# Mutations at a nanobody interface with methyltransferase-like protein 27

A tyrosine on a helix near the N terminus marked the site on the target, methyltransferase-like protein 27 from *Antennarius striatus*. Its ring lay against the framework of the starting binder, a nanobody (VHH). All structures and outcomes here were predicted computationally, and none was tested experimentally.

Target sequence: MSSVSKIVESAAVYVASLSTSSTPREKTNYYSSSAEIYETVSNVLDYRGPSLAASIISAHFSGDREAAVVLDVACGTGLVAKQLVTQGFKQIVGVDGSNAMLELSRKTGLYKDLKQCLLGEEPLSVHWGLFDVVVIVGGLTIGHVPVNVVRELFDFAKPGGYICMTTRDSCDNAEFKHALENELKQMEEECLWTCVEVTKEREWIKIKPERGYNYMTGIVYLYKKI

Starting nanobody: QVQLQESGGGLVQPGGSLRLSCAASGSKVEDYIVGWYRQDPGKGRELVALIIFEDVAAYAGSVKGRFTISRDNAKNTVYLEMSSLKPEDTAVYYCNAASLSEDIGGKSFWGQGTQVTVSS

Predicted starting complex, target first:
Amino acid sequence: MSSVSKIVESAAVYVASLSTSSTPREKTNYYSSSAEIYETVSNVLDYRGPSLAASIISAHFSGDREAAVVLDVACGTGLVAKQLVTQGFKQIVGVDGSNAMLELSRKTGLYKDLKQCLLGEEPLSVHWGLFDVVVIVGGLTIGHVPVNVVRELFDFAKPGGYICMTTRDSCDNAEFKHALENELKQMEEECLWTCVEVTKEREWIKIKPERGYNYMTGIVYLYKKI
Amino acid sequence: QVQLQESGGGLVQPGGSLRLSCAASGSKVEDYIVGWYRQDPGKGRELVALIIFEDVAAYAGSVKGRFTISRDNAKNTVYLEMSSLKPEDTAVYYCNAASLSEDIGGKSFWGQGTQVTVSS
Repeated sequence: MSSVSKIVESAAVYVASLSTSSTPREKTNYYSSSAEIYETVSNVLDYRGPSLAASIISAHFSGDREAAVVLDVACGTGLVAKQLVTQGFKQIVGVDGSNAMLELSRKTGLYKDLKQCLLGEEPLSVHWGLFDVVVIVGGLTIGHVPVNVVRELFDFAKPGGYICMTTRDSCDNAEFKHALENELKQMEEECLWTCVEVTKEREWIKIKPERGYNYMTGIVYLYKKI
Repeated sequence: QVQLQESGGGLVQPGGSLRLSCAASGSKVEDYIVGWYRQDPGKGRELVALIIFEDVAAYAGSVKGRFTISRDNAKNTVYLEMSSLKPEDTAVYYCNAASLSEDIGGKSFWGQGTQVTVSS
């Protein structure tokens, strides 16, 4: 489980979802402040995963972006959708296993639809047919989902559609990263998709306030369904 | 690995002030994201304030403008200065330190808590 991604997402979830004593008024005030905390944490950590994934999708997507339908898997609070909207995409459907995260995403107004799904534990179930872009940022890491989830992501892409996936390149995730890359390659050997781009980003997210700060490395994989 | 000890709670009248301390040992508190949380009996813990790298602070809406979080690295201690206290602020207050180290993953550590009671 990614420690940095978990902390960014967990701060917002903790503020929004752990108050079991909330009256309707208290719950409203609590939720209205959680976005500020979440934004502060994300800004301080300089989390670049969502913007990098959106940038790579944008660099390769040549169709009508306003008409394109995007599936944002493990959408969290909507960081990826926020970036995709700046790139001209409009039709975004989000999926996350946490209802608290989905409530925060709903408040953004960026999603055409939101669905609760525990990726890797239940089949991905959305009623939108197939997607021009399927994207998952931050969810494909050790302790979250089995690697074969990528075949489910593939199934939701249109022929010729894009699948954008990320994982962190850190010591604790090395075994998962290797298994993921093997599965991606195997699906390519099965002629299911083709690799469009694999980009290693050395400044994925800040991980420690040492003198001069260190960053964790992340990887963006962009594949195109045959 | 880090151990946290809260102190400074007590009984105070509405409108009063208290300063909570979260003393850390075993690790430098500056290497963690530190938060103050509070809990009523039988309820979940709610986030009150966070202090992040470079002394950036964030607050729950219910305490913004009344509470201040700060860190003293020389004393390895995080503070919560509470003013204009209300009966609704009555709770056990907990300190949490969350690690961001690549090698040890995402772990957080809790103190034992300190009681704050605001009543006339």

Residues were numbered sequentially along each chain, without an antibody scheme. The tyrosine, target Y14, initially met binder Y37, R45 and W110. CDR2 covered the target helix bearing I37, T40, V41 and V44, while CDR3 reached target I7, S170 and I207. Each candidate was made from, and compared with, the best design so far.

## 1. D103M and G105T

In CDR3, D103 grazed target C171 and G105 grazed target D172. Replacing them with methionine and threonine was predicted to weaken binding, and the starting design was retained. The candidate could not be placed reliably on the target, so neither mutation could be singled out.

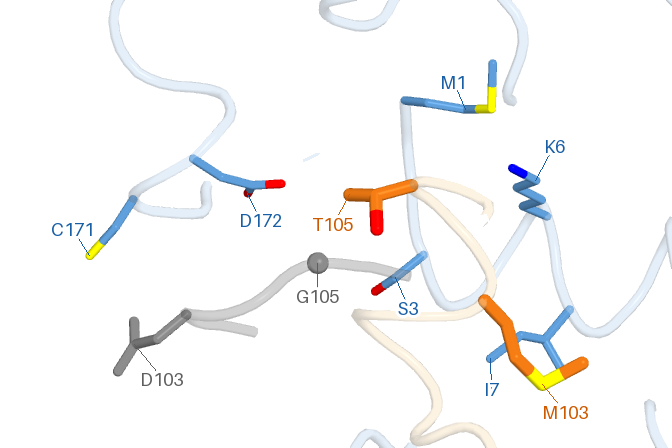
D103M and G105T overlaid on the earlier pose, with old side chains gray, new ones orange, and target residues, including C171 and D172, blue. These views use one predicted model apiece and draw its polar contacts as dashes; the text goes by what most predictions agree on, which may be fewer bonds.

## 2. G105Y and K107I

G105, marginally in contact with target D172, became tyrosine, and CDR3 residue K107, which had no consistent partner, became isoleucine. The calculation favored the pair, and both were carried forward.

The binder repositioned, setting Y105 against target S3, V4, I7, I205, K206, I207 and M216, with backbone hydrogen bonds involving S3 and K206. Binder D31 gained a salt bridge to target K208. Because I107 found no lasting partner, an aromatic ring covering this largely nonpolar patch was the likelier explanation, although the mutations were not separated.

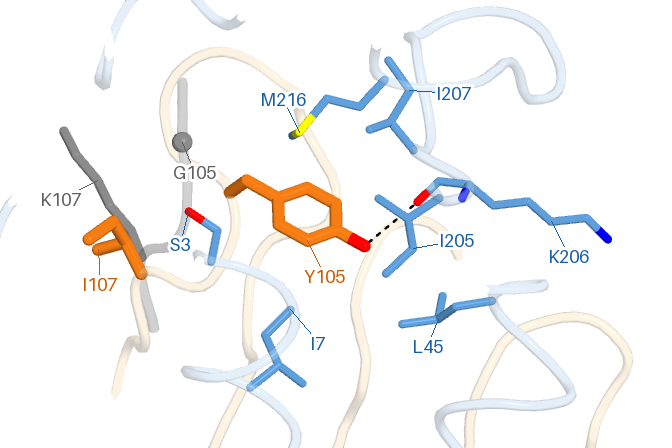
G105Y and K107I near target S3, I7, I205, K206, I207 and M216, with the old binder overlaid on the new pose.

## 3. I52T

I52 in CDR2 rested against target V44 and L45. Threonine made little predicted difference and was not kept. It touched only V44, while binder E54 gained a salt bridge to target K206, so gains and losses may have balanced.

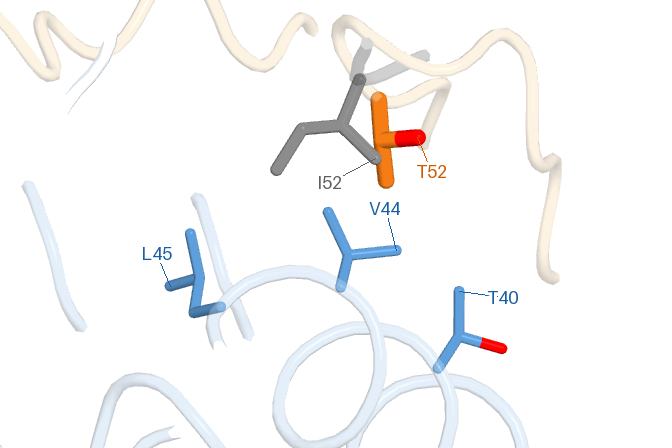
I52T beside target T40, V44 and L45.

## 4. D31Q and V56T

D31 in CDR1 formed a salt bridge with target K208, and V56 in CDR2 contacted target V44. With glutamine and threonine in their places, the candidate outperformed its parent in silico and became the best design so far.

Q31 hydrogen-bonded to the backbone of target K208 and lay along K208, P209 and E210, while T56 kept the V44 contact. A longer, neutral amide plausibly suited a loop carrying both charges, though this pair alone could not assign the credit.

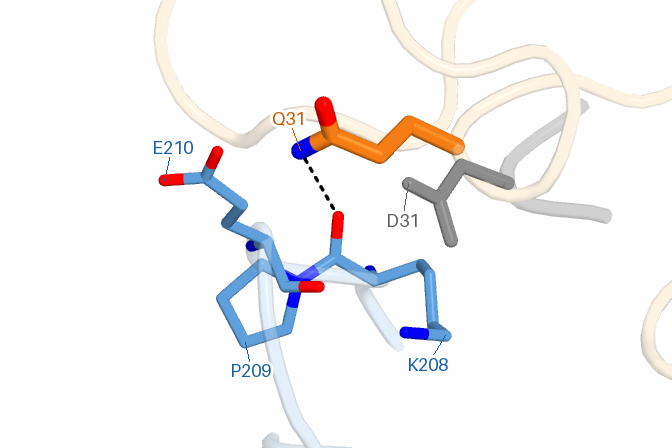
D31Q beside target K208, P209 and E210.

## 5. E102M

E102 in CDR3 lay against target S170 and I207. The predicted effect of methionine was negative, and glutamate stayed. M102 retained both partners, but binder Q31 lost its hydrogen bond to the target K208 backbone, suggesting an indirect cost.

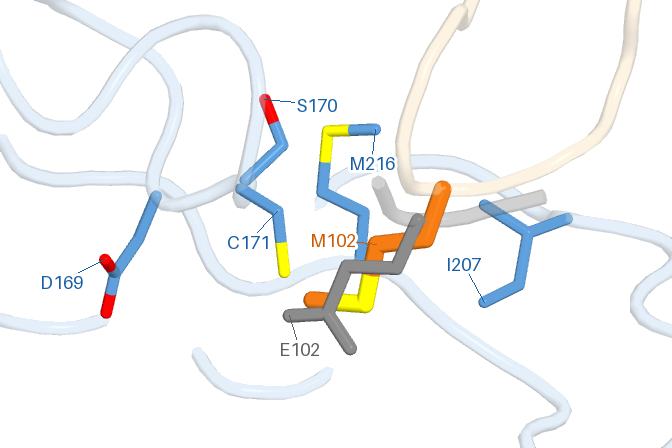
E102M with target D169, S170, C171, I207 and M216.

## 6. E30D

E30 in CDR1, at the fringe of target K208 and E210, was shortened to aspartate. Predicted binding was essentially unchanged, and the mutation was set aside. D30 formed a salt bridge with K208, while binder L50 lost contact with target I37. Surface ion pairs often yield little because water competes for both charges, which may have applied here.

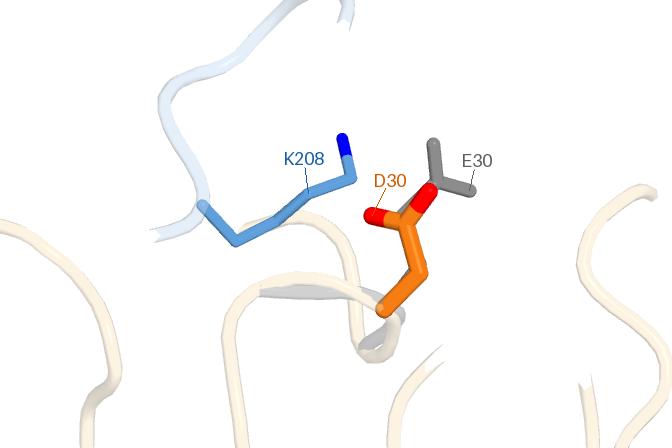
E30D beside target K208, with the old binder overlaid on the new pose.

## 7. K28S and Q31D

In CDR1, serine replaced K28, which formed a salt bridge with target E210, and aspartate replaced Q31, which bonded to the target K208 backbone. The combination was expected to hurt and was discarded.

S28 had no persistent partner, and D31 only brushed K208. Aspartate is shorter than glutamine and lacks its hydrogen bond donor, but at this stage either mutation could have explained the decline.

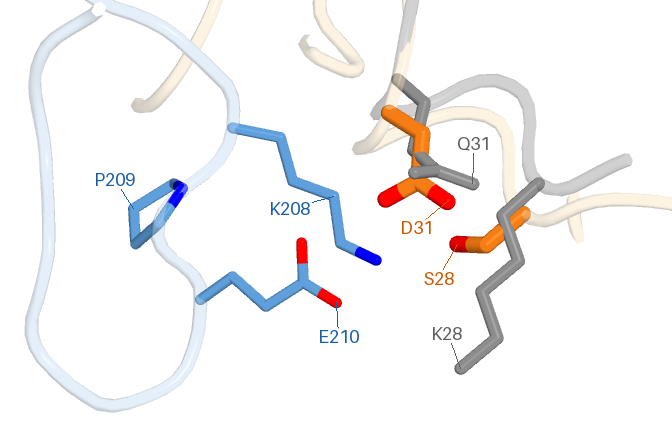
K28S and Q31D with target K208, P209 and E210.

## 8. K28N and T56W

K28, paired with target E210, became asparagine, and T56, against target V44, became tryptophan. The calculation showed no clear preference, so neither was adopted.

In an altered pose, W56 spread across target T40, V41 and V44, while N28 scarcely reached E210. The helix evidently had room for a large ring; the mutations may have offset each other or each mattered little.

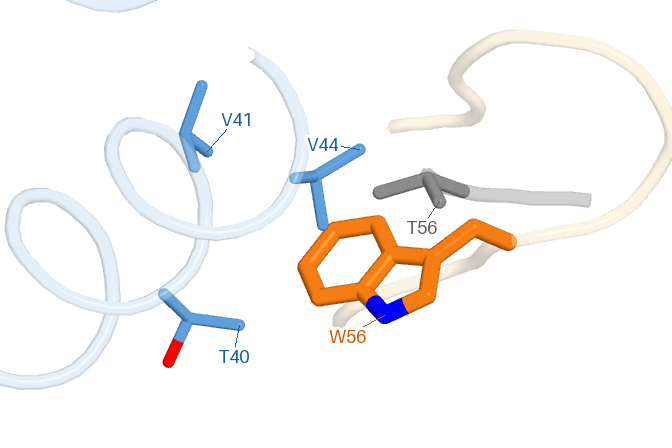
T56W against target T40, V41 and V44.

## 9. G106Y

G106 in CDR3 made only glancing contact with target S3. Tyrosine was strongly disfavored by the calculation and was rejected. No dependable binding geometry emerged, so contacts offered no explanation. The loop may need glycine's small size or backbone freedom to position the neighboring Y105.

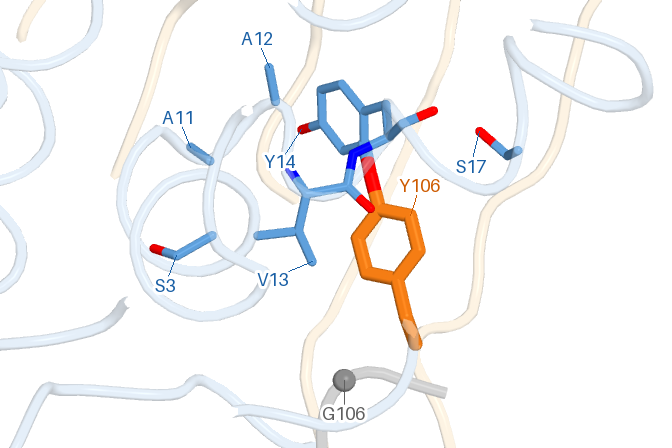
G106Y with target S3, A11, Y14 and S17.

## 10. D103L

D103, lightly touching target D172, was changed to leucine. This was predicted to weaken binding greatly, and aspartate was retained. The complex could not be modelled with confidence. Both candidates with a nonpolar residue here had now fared poorly, suggesting that aspartate supported the shape or solvation of CDR3.

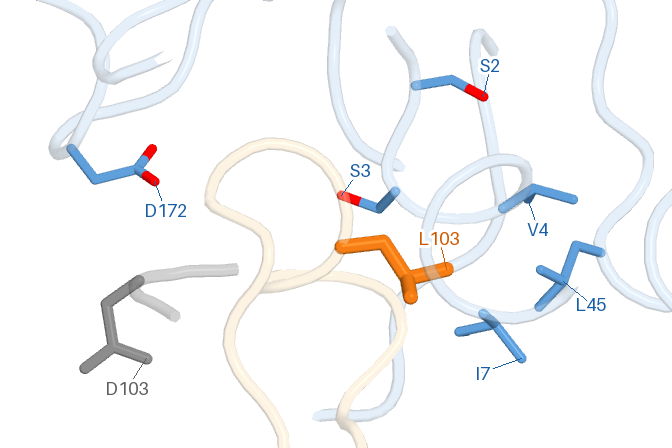
D103L overlaid on the earlier pose, with target S3, V4, I7, L45 and D172.

## 11. S101W

S101 in CDR3 sat at the edge of target K208. The tryptophan candidate underperformed by a wide margin in silico and was dropped. W101 contacted target K208 and E210, but the binder moved and its Q31 lost the hydrogen bond to K208. The bulky ring probably intruded on the surface that Q31 used.

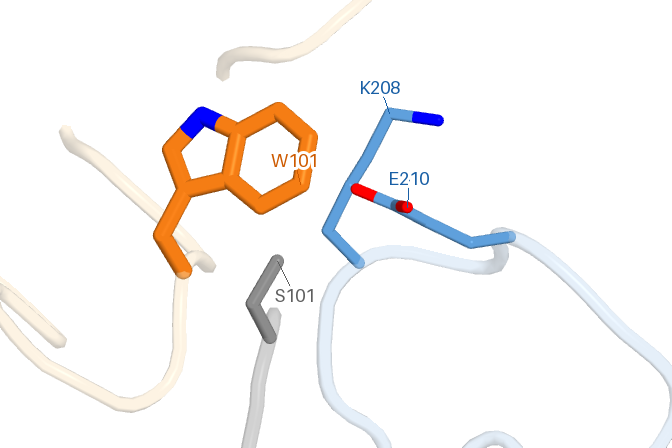
S101W beside target K208 and E210.

## 12. S101Y

The same serine, with its faint contact to target K208, was next replaced by tyrosine. The predicted effect was strongly negative, and serine remained. Y101 hardly reached target E210, and binder Q31 again lost its hydrogen bond. Both aromatic substitutions thus pointed to a position with little tolerance for bulk.

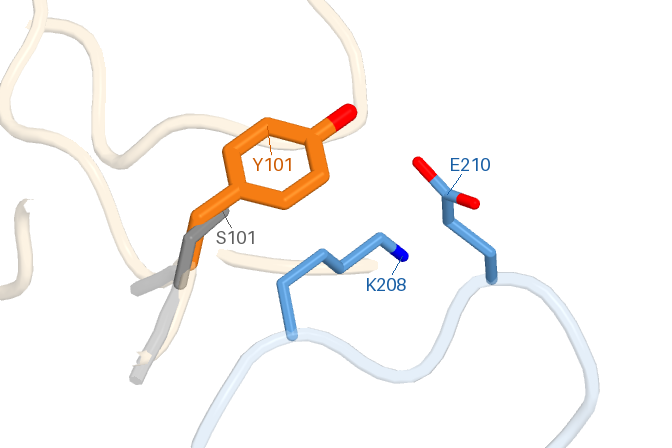
S101Y beside target K208 and E210.

## 13. Y105P

Y105 contacted target S3, I205, I207 and M216 and hydrogen-bonded to the K206 backbone. Proline was expected to hurt severely and was not carried forward.

P105 reached only M216, and binder Q31 lost its bond to target K208. This supported a central role for the tyrosine, although proline's rigid backbone may also have distorted CDR3.

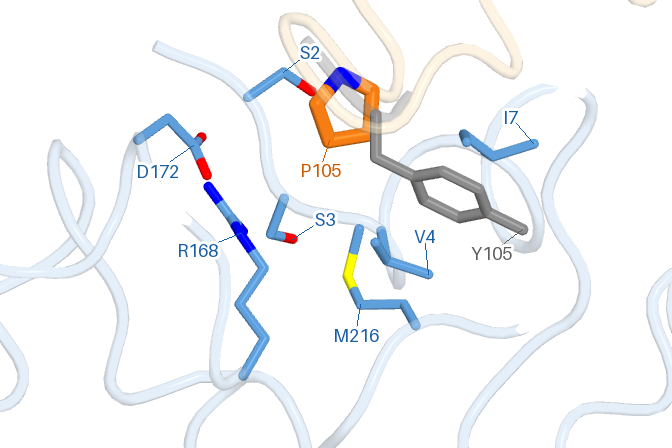
Y105P with target S3, I7, R168, D172 and M216.

## 14. K28S

K28, the salt bridge partner of target E210, was changed to serine on its own. The result was about level in silico, and the best design so far stood. S28 made no sustained contact, so the bridge appeared dispensable. By comparison, Q31D was the probable cause of the decline in candidate 7.

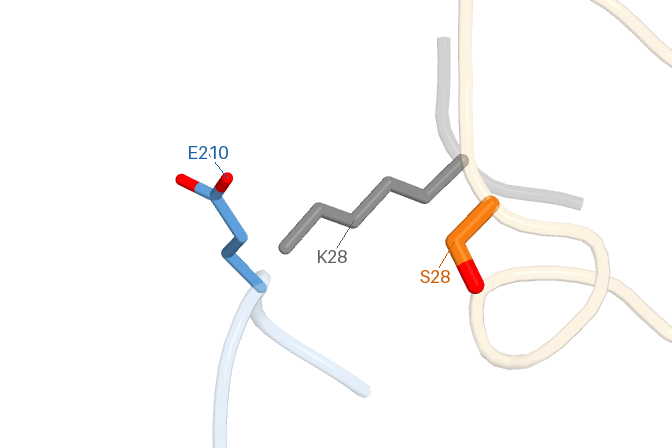
K28S near target E210.

## 15. A58G and Y59R

In CDR2, A58 rested on target I37 and Y59 skimmed the same residue. Their replacement by glycine and arginine was disfavored by the calculation, and neither was kept.

The binder settled differently, leaving only tenuous contacts from G58 to target V8 and from R59 to target I37. Losing the alanine methyl group may have loosened the fit on the helix, but a cost from the arginine could not be excluded.

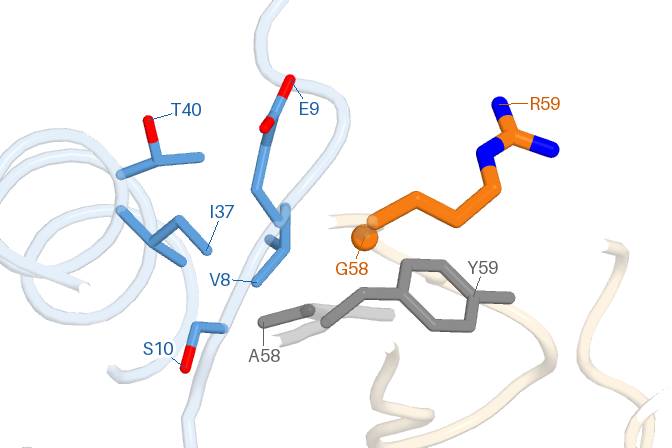
A58G and Y59R with target V8, E9, S10, I37 and T40.

## 16. F53L

F53 in CDR2 lay among target V44, L45, K206, K208 and Y213. Leucine was predicted to strengthen binding and was adopted.

L53 kept the same partners. Elsewhere, binder L100 gained contact with target L45, and binder L50 lost target V41. The L100 contact had also appeared in disfavored candidates, so the contacts did not explain the gain. A smaller aliphatic side chain may simply have fitted better.

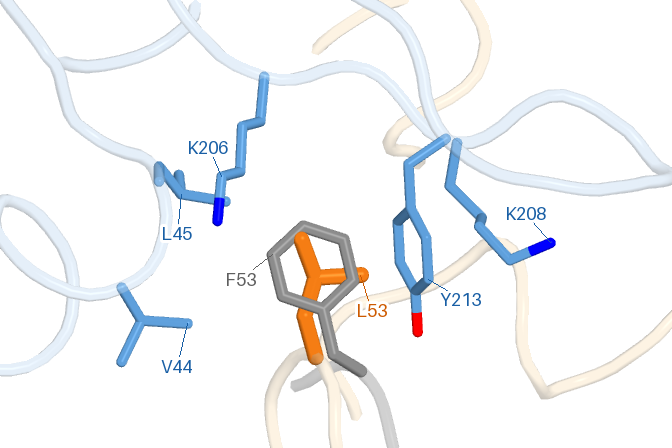
F53L among target V44, L45, K206, K208 and Y213.

## Final design and target preferences

Candidate 16 was the best overall. It carried D31Q, F53L, V56T, G105Y and K107I, far outperformed the starting design in silico, and had a confidently predicted interface.

Final nanobody: QVQLQESGGGLVQPGGSLRLSCAASGSKVEQYIVGWYRQDPGKGRELVALIILEDTAAYAGSVKGRFTISRDNAKNTVYLEMSSLKPEDTAVYYCNAASLSEDIYGISFWGQGTQVTVSS

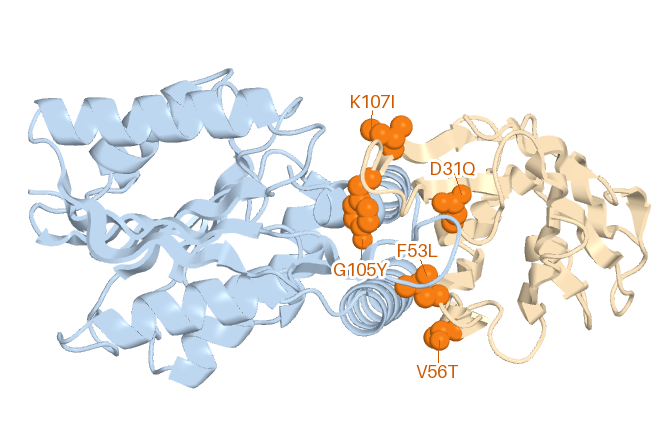
The final complex, with the target pale blue, the binder pale orange, and side chains that differ from the start as orange spheres.

The predictions favored a binder that engaged target I205 through E210 with both side-chain packing and hydrogen bonds to the backbone. Tyrosine at binder position 105 covered target I205, I207 and M216 and bonded to K206, while glutamine at 31 bonded to K208. In the final model, K208 also formed a backbone hydrogen bond with binder L100 and a salt bridge with binder E30.

Along the target helix from I37 to L45, the calculation preferred leucine to phenylalanine at binder position 53 and favored keeping A58 and Y59 together. Positions 52 and 56 appeared more tolerant. The framework, whose contacts were not tested by mutation, set R45 and E46 against target Y14, L47 against target A11 and I37, and K64 against target E36.

The predictions disfavored aromatic bulk at binder positions 101 and 106, the nonpolar replacements tried for acidic 102 and 103, proline at 105 and, by inference, aspartate at 31. Adding or removing a peripheral salt bridge changed little, whereas losing the hydrogen bond from binder Q31 to the target K208 backbone repeatedly accompanied weaker predicted binding.